Student: The target is an ArpU family phage transcriptional regulator from Pediococcus.

Target sequence: MDVMTLPKLNEKATGNQVKDFFRREYPRIARLAGKNPTELKSTNIDDMPRAPQYGNHVEDNVIEFSNNQLEYLRVVNAIKGCSMISQQIILYDLIQGYNVGWVSAALKYSPQRYNDLKKYAMNEFADTYEYWSGEDLHVYF

Starting minibinder: MSNVQELLNIADFHIGAAISSLAFARIAAERAEDGEDPEENRRIRRSPLQLAIEHLESARDYLEQAQ

All structures and binding effects here are model predictions, not experimental results.

The first step is Ser20Asn/Ser58Glu. Binder Ser20 hydrogen-bonds to target Gln88 and Tyr92, while Ser58 has no steady partner. Does predicted affinity go up or down?

Tutor: Down, by a lot. Asn20 keeps the bond to Gln88 but loses the one to Tyr92, and the binder shifts. Glu58 forms a salt bridge with target Lys35. The lost bond may matter, though this pair cannot separate the mutations.

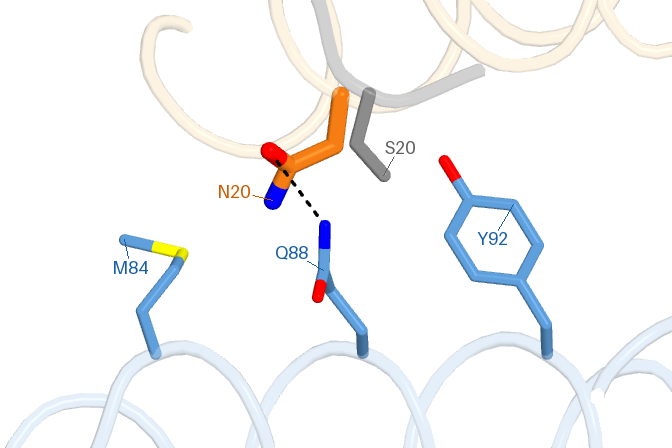
Ser20Asn beside target Gln88 and Tyr92, with the old side chain gray, the new one orange and target residues blue. Here and below, any dashes link polar atoms that lie close in one sampled model; the text goes by what most predictions agree on, which may be fewer bonds.

Student: Binder Glu54 has no lasting target contact. Is Glu54Gln likely to harm binding?

Tutor: No, it is predicted to be neutral. Gln54 hydrogen-bonds to the backbone of target Asn36, perhaps merely replacing a bond to water. We keep Glu54.

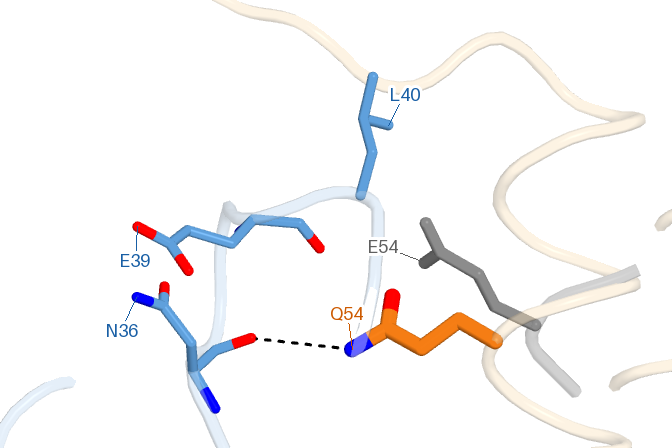
Glu54Gln with target Asn36, Glu39 and Leu40.

Student: Binder Glu39 also lacks a steady partner. Does Glu39Phe bind less well than the working design?

Tutor: Yes, far less well in the model. Phe39 reaches target Trp102, but the binder shifts and its Ala28 loses that same ring. Other contacts appear, yet the new arrangement seems a poorer fit.

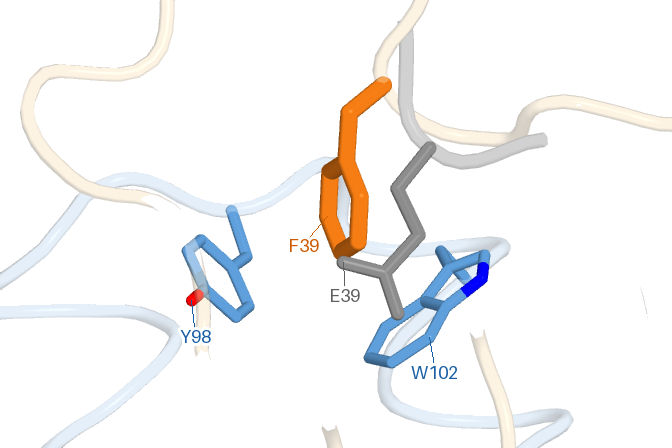
Glu39Phe with target Tyr98 and Trp102.

Student: Binder Phe24 nestles among target Tyr92, Trp102, Ala106 and Leu107. If I dropped Phe24Val/Glu39Met, would I miss a better binder?

Tutor: No, drop it; predicted binding falls sharply, and no reliable bound arrangement emerges. Valine is probably too short to fill that hydrophobic patch, although Met39 may share the blame.

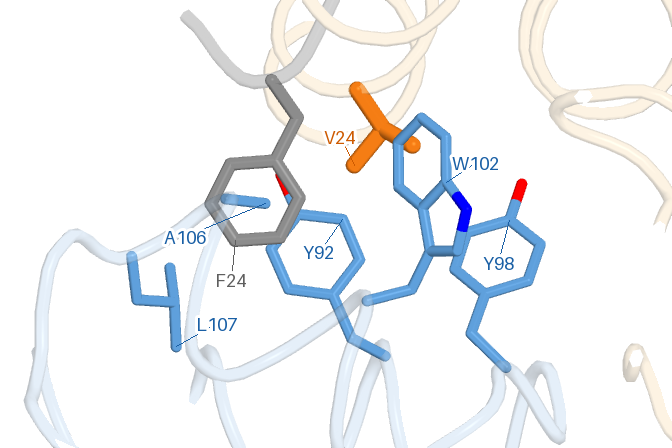
Phe24Val among target Tyr92, Trp102, Ala106 and Leu107.

Student: Binder Asn41 only grazes target Asn99, while Leu51 rests against target Tyr92 and Gln96. Does Asn41Ser/Leu51Tyr compromise recognition?

Tutor: Yes, modelled recognition suffers badly, and the binder cannot be placed with confidence. A larger, stiffer tyrosine might crowd Tyr92, but neither mutation is tested alone.

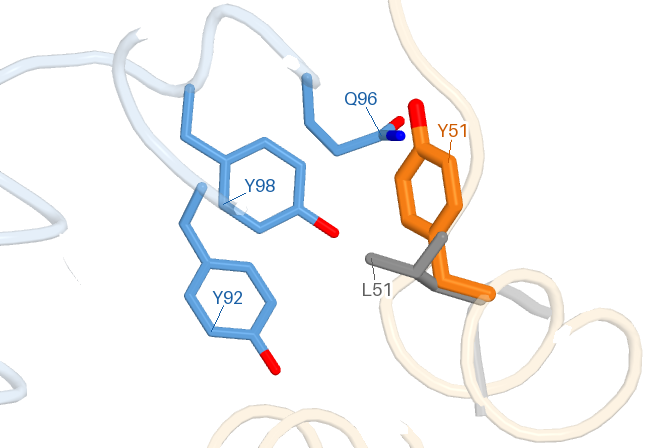
Leu51Tyr laid onto the earlier design's pose, with target Tyr92, Gln96 and Tyr98.

Student: Binder Phe13 lies against target Val76, Ile79, Lys80 and Leu91. Does Phe13Trp leave binding unchanged?

Tutor: No, computed binding drops steeply. Trp13 retains Val76, Ile79 and Lys80 but loses Leu91. The bigger ring may seat poorly in this design, though that modest contact change hardly explains so large a fall.

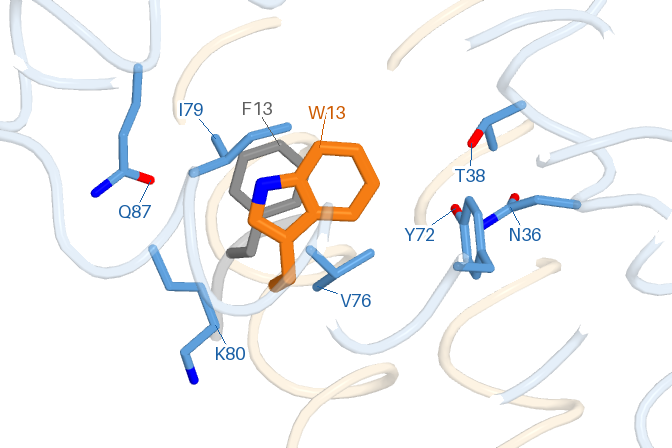
Phe13Trp with target Val76, Ile79, Lys80 and Gln87.

Student: I'd welcome your opinion on Ser58Glu alone, replacing that unengaged binder serine. Is affinity pushed up or down?

Tutor: Down, the prediction says. The salt bridge to target Lys35 forms, as does one from binder Asp12 to target Lys80. However, hydrogen bonds from binder Asn9 to Lys80 and binder Ser20 to target Tyr92 disappear, and the bridges may not repay them. The decline is milder than with Ser20Asn/Ser58Glu, suggesting that Asn20 adds harm there.

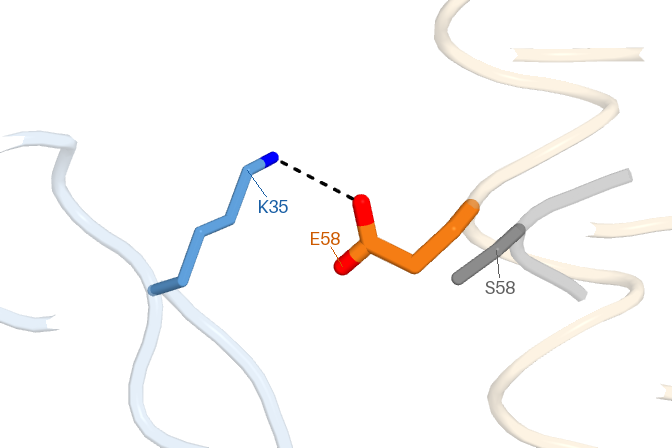
Ser58Glu with target Lys35.

Student: Binder Ile10 touches target Leu73, and Ser21 sits against target Tyr92, hydrogen-bonding to it. Is Ile10Phe/Ser21Met likely to be harmful?

Tutor: Yes, it is predicted to be very harmful. There is no trustworthy pose to inspect. Both mutations add bulk to the first helix's binding face, and either might hold it away from the target.

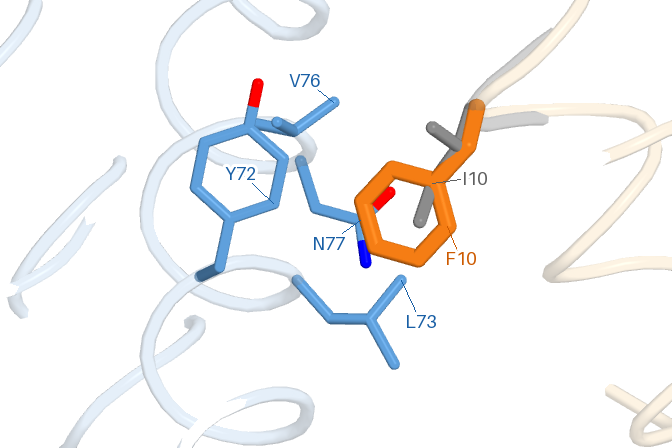
Ile10Phe laid onto the earlier design's pose, with target Tyr72, Leu73, Val76 and Asn77.

Student: Phe13Trp/Ser21Ala changes the binder's ring beside target Val76 and its serine bonded to target Tyr92. Does it bind less well than the working design?

Tutor: Yes, much less well, as computed. Trp13 hydrogen-bonds to target Gln87 but again misses Leu91. Ala21 scarcely reaches Tyr92, and binder Ala17 and Ser20 lose their bonds to it too. Losing that network is plausibly costly, but Phe13Trp alone already causes a large drop.

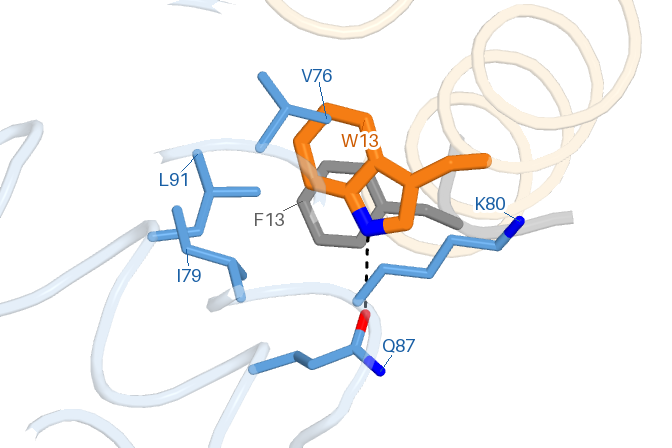
Phe13Trp with target Val76, Ile79, Lys80, Gln87 and Leu91.

Student: Ser21Ile/Glu39Gly replaces the same serine and the binder's unpartnered glutamate. Would skipping it mean missing a better binder?

Tutor: No, expected binding declines greatly, with no dependable placement. Branched isoleucine has no hydroxyl to offer target Tyr92, and glycine may loosen the second helix. Either could be responsible.

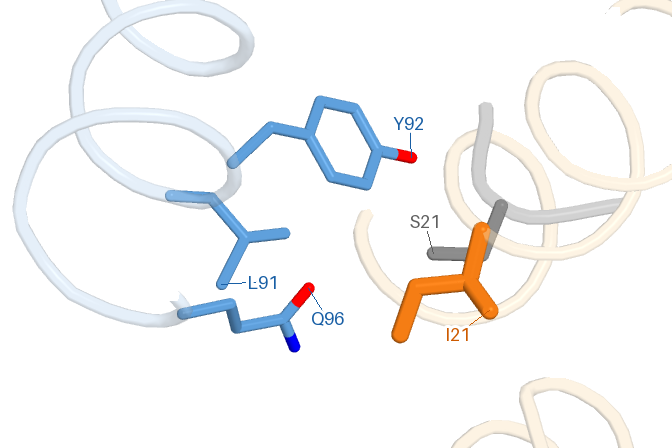
Ser21Ile with target Leu91, Tyr92 and Gln96.

Student: Does Ser21His, changing only that partner of target Tyr92, compromise recognition?

Tutor: Yes, predicted recognition is severely compromised, and the model settles on no convincing complex. This step isolates binder position 21. Histidine can hydrogen-bond, so polarity seems insufficient; the site probably needs serine's small size too.

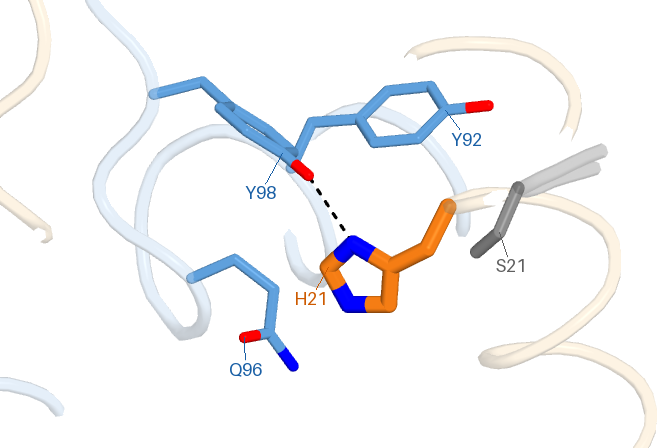
Ser21His with target Tyr92, Gln96 and Tyr98.

Student: Binder Ser20 bonds to target Gln88 and Tyr92, and Phe24 fills the neighboring hydrophobic patch. Does Ser20Tyr/Phe24Met leave binding unchanged?

Tutor: No, modelled binding goes far down. Tyr20 touches Tyr92 but makes neither hydrogen bond. Met24 retains only target Trp102, which binder Ala28 no longer reaches. Both the polar and the hydrophobic losses could contribute. The working design is still the starting sequence.

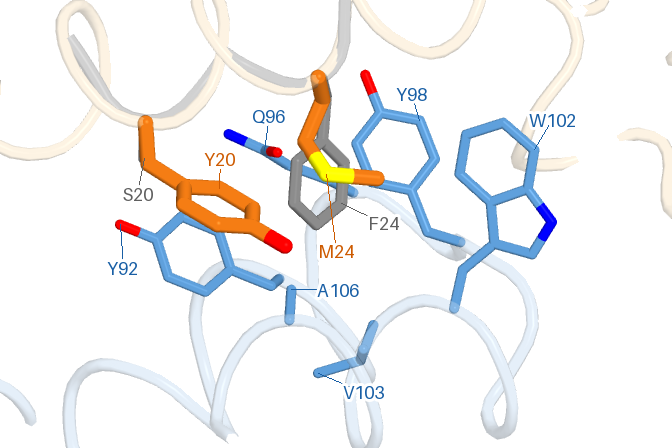
Ser20Tyr/Phe24Met with target Tyr92, Trp102 and Ala106, the old binder laid onto the new pose.

Student: Binder Pro48, in the second helix, touches target Tyr98. Which way does Pro48Phe push affinity?

Tutor: Up, according to the prediction. Phe48 contacts target Tyr92, Tyr98 and Trp102. The binder shifts, bringing its Ile27 and Ile44 against Trp102 and letting Asn41 hydrogen-bond to it, while Arg46 gives up a backbone bond to Tyr98. The phenyl ring probably fills an aromatic cluster that proline only borders. Pro48Phe joins the working design.

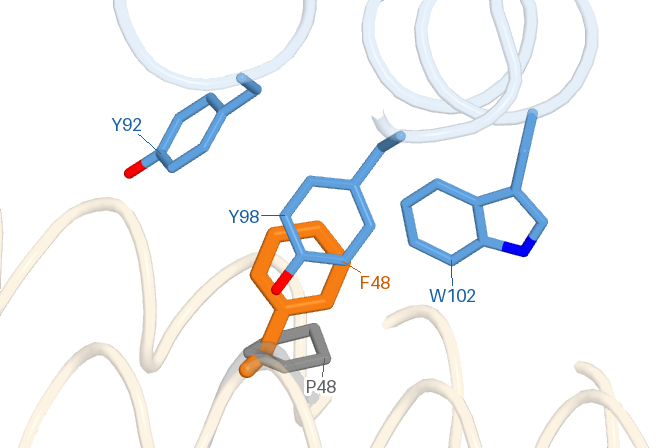
Pro48Phe with target Tyr92, Tyr98 and Trp102, the old binder laid onto the new pose.

Student: Binder Ser58 now brushes target Lys35. Is Ser58Glu likely to be harmful in this setting?

Tutor: No, the prediction is about neutral. Glu58 forms its salt bridge, while binder Tyr62 leaves Lys35 for target Leu73, so one contact may simply replace another. The bridge brings no net gain in any design tried, and Ser58 stays.

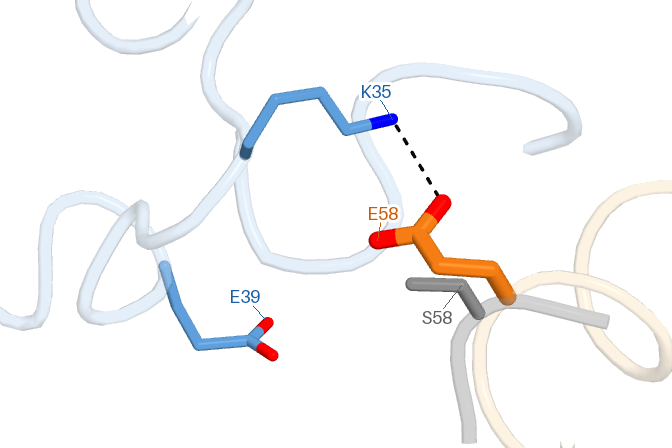
Ser58Glu beside target Lys35.

Student: Binder Phe13 still meets target Val76, Ile79, Lys80 and Leu91, and Tyr62 leans on target Lys35. Does Phe13Trp/Tyr62Phe bind less well than the working design?

Tutor: No, it is predicted to bind better. Trp13 now keeps Leu91 and also hydrogen-bonds to target Gln87. Phe62 adds target Gln69, Tyr72 and Leu73, and binder Asp61 forms a salt bridge with Lys35, although binder Ala17 loses its bond to target Tyr92.

Since tryptophan hurts in the starting design, Phe48 or Phe62 may help it seat here. Alternatively, Phe62 may supply the gain, fitting more closely without the hydroxyl. Both mutations are carried forward.

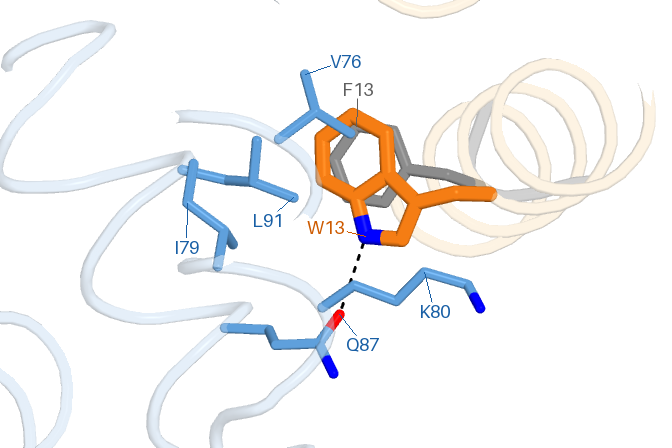
Phe13Trp among target Val76, Ile79, Lys80, Gln87 and Leu91.

Student: Trp13Leu replaces that ring between target Val76, Gln87 and Leu91. Would leaving it out cost me a better binder?

Tutor: No, leave it out; computed binding falls heavily, and the pose becomes uncertain. Leucine is hydrophobic, but probably too small to span the surface that either aromatic ring covers.

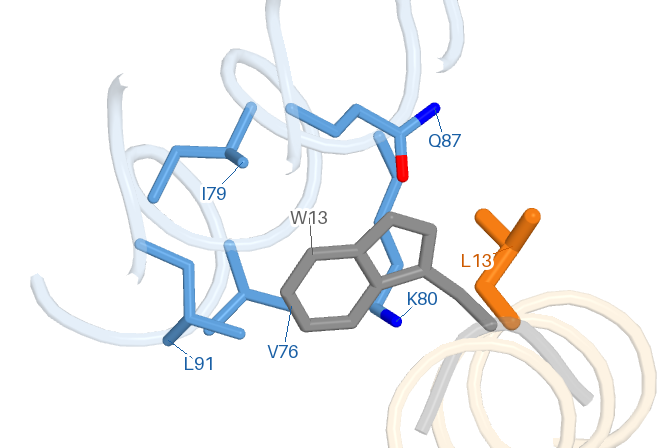
Trp13Leu with target Val76, Ile79, Lys80, Gln87 and Leu91.

Student: Binder His14 hydrogen-bonds to target Tyr72, and Arg31 lies along target Trp102. Does His14Phe/Arg31Trp compromise recognition?

Tutor: No, predicted recognition is essentially unaffected. Phe14 trades the bond for packing, and Trp31 adds target Ala105 and Ala106. Meanwhile, binder Trp13, Glu54 and Ser58 lose target Leu91, Pro37 and Lys35, respectively. Gains and losses may cancel, and neither mutation is kept.

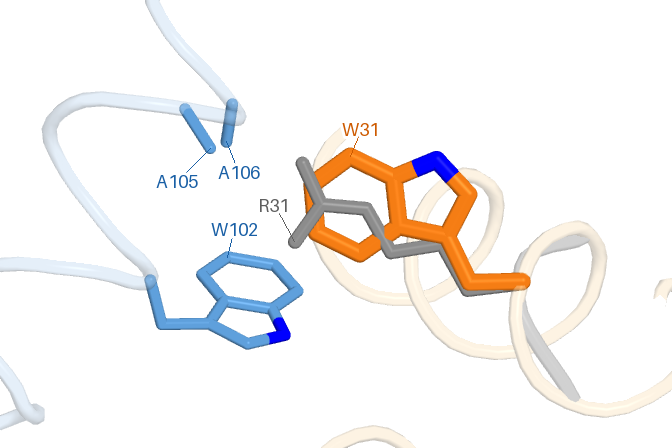
Arg31Trp with target Trp102, Ala105 and Ala106, the old binder laid onto the new pose.

Student: Binder Ile10 now touches target Leu73 and Val76, while Gln50 hardly meets target Thr38. Does Ile10Val/Gln50Arg leave binding unchanged?

Tutor: Yes, about unchanged in the model. Val10 holds the same partners, so a smaller branched side chain seems sufficient. Arg50 rests against target Glu39 without forming a salt bridge. The working design stays as it is.

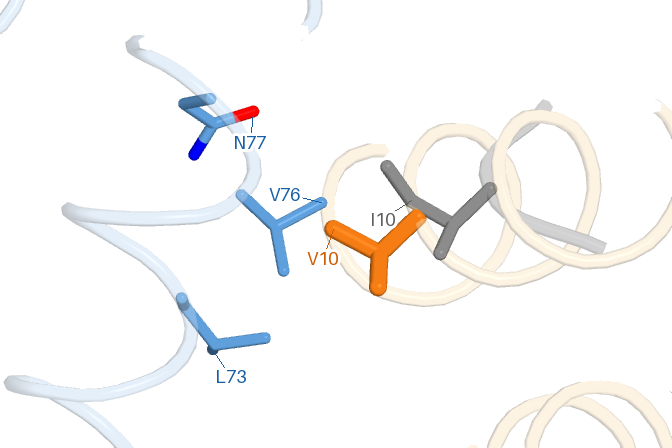
Ile10Val with target Leu73, Val76 and Asn77.

Student: Which design comes out best overall?

Tutor: The one carrying Phe13Trp/Pro48Phe/Tyr62Phe. It is predicted to bind far better than the start, with a confidently modelled interface.

Final sequence: MSNVQELLNIADWHIGAAISSLAFARIAAERAEDGEDPEENRRIRRSFLQLAIEHLESARDFLEQAQ

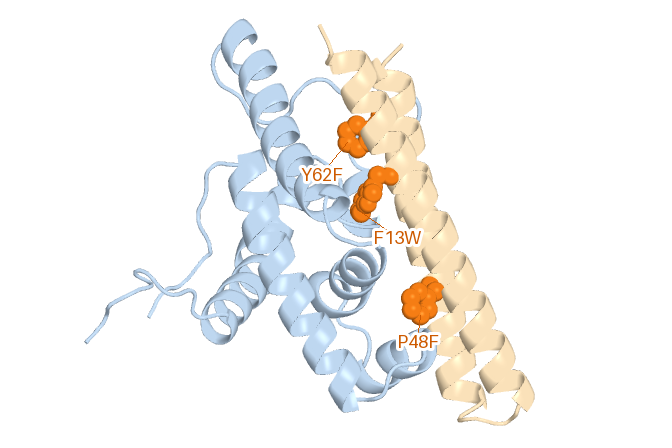
The whole final complex, with the target pale blue, the binder pale orange and side chains that differ from the start as orange spheres.

Student: What does this target want from a binder?

Tutor: The predictions favor aromatic anchors on either side of a small polar center. Binder Phe24 and Phe48 engage the target's aromatic cluster around Tyr92 and Trp102, supported by binder Ile27, Ile44 and Leu51. Binder position 13 favors a ring spanning target Val76 to Leu91, with tryptophan succeeding only alongside Phe48 and Phe62. Phe62 itself covers target Tyr72 and Leu73. In the center, binder Ser20 and Ser21 offer small hydroxyl groups to target Tyr92, and Ser20 also bonds to target Gln88. At binder position 10, isoleucine or valine appears adequate.

The predictions disfavor bulk at binder positions 20 and 21 and leucine at 13. Every variant replacing binder Phe24 or Glu39 also fares poorly, though mostly in paired mutations. An added salt bridge or hydrogen bond at the edge is not enough by itself, so weigh each new contact against those it displaces.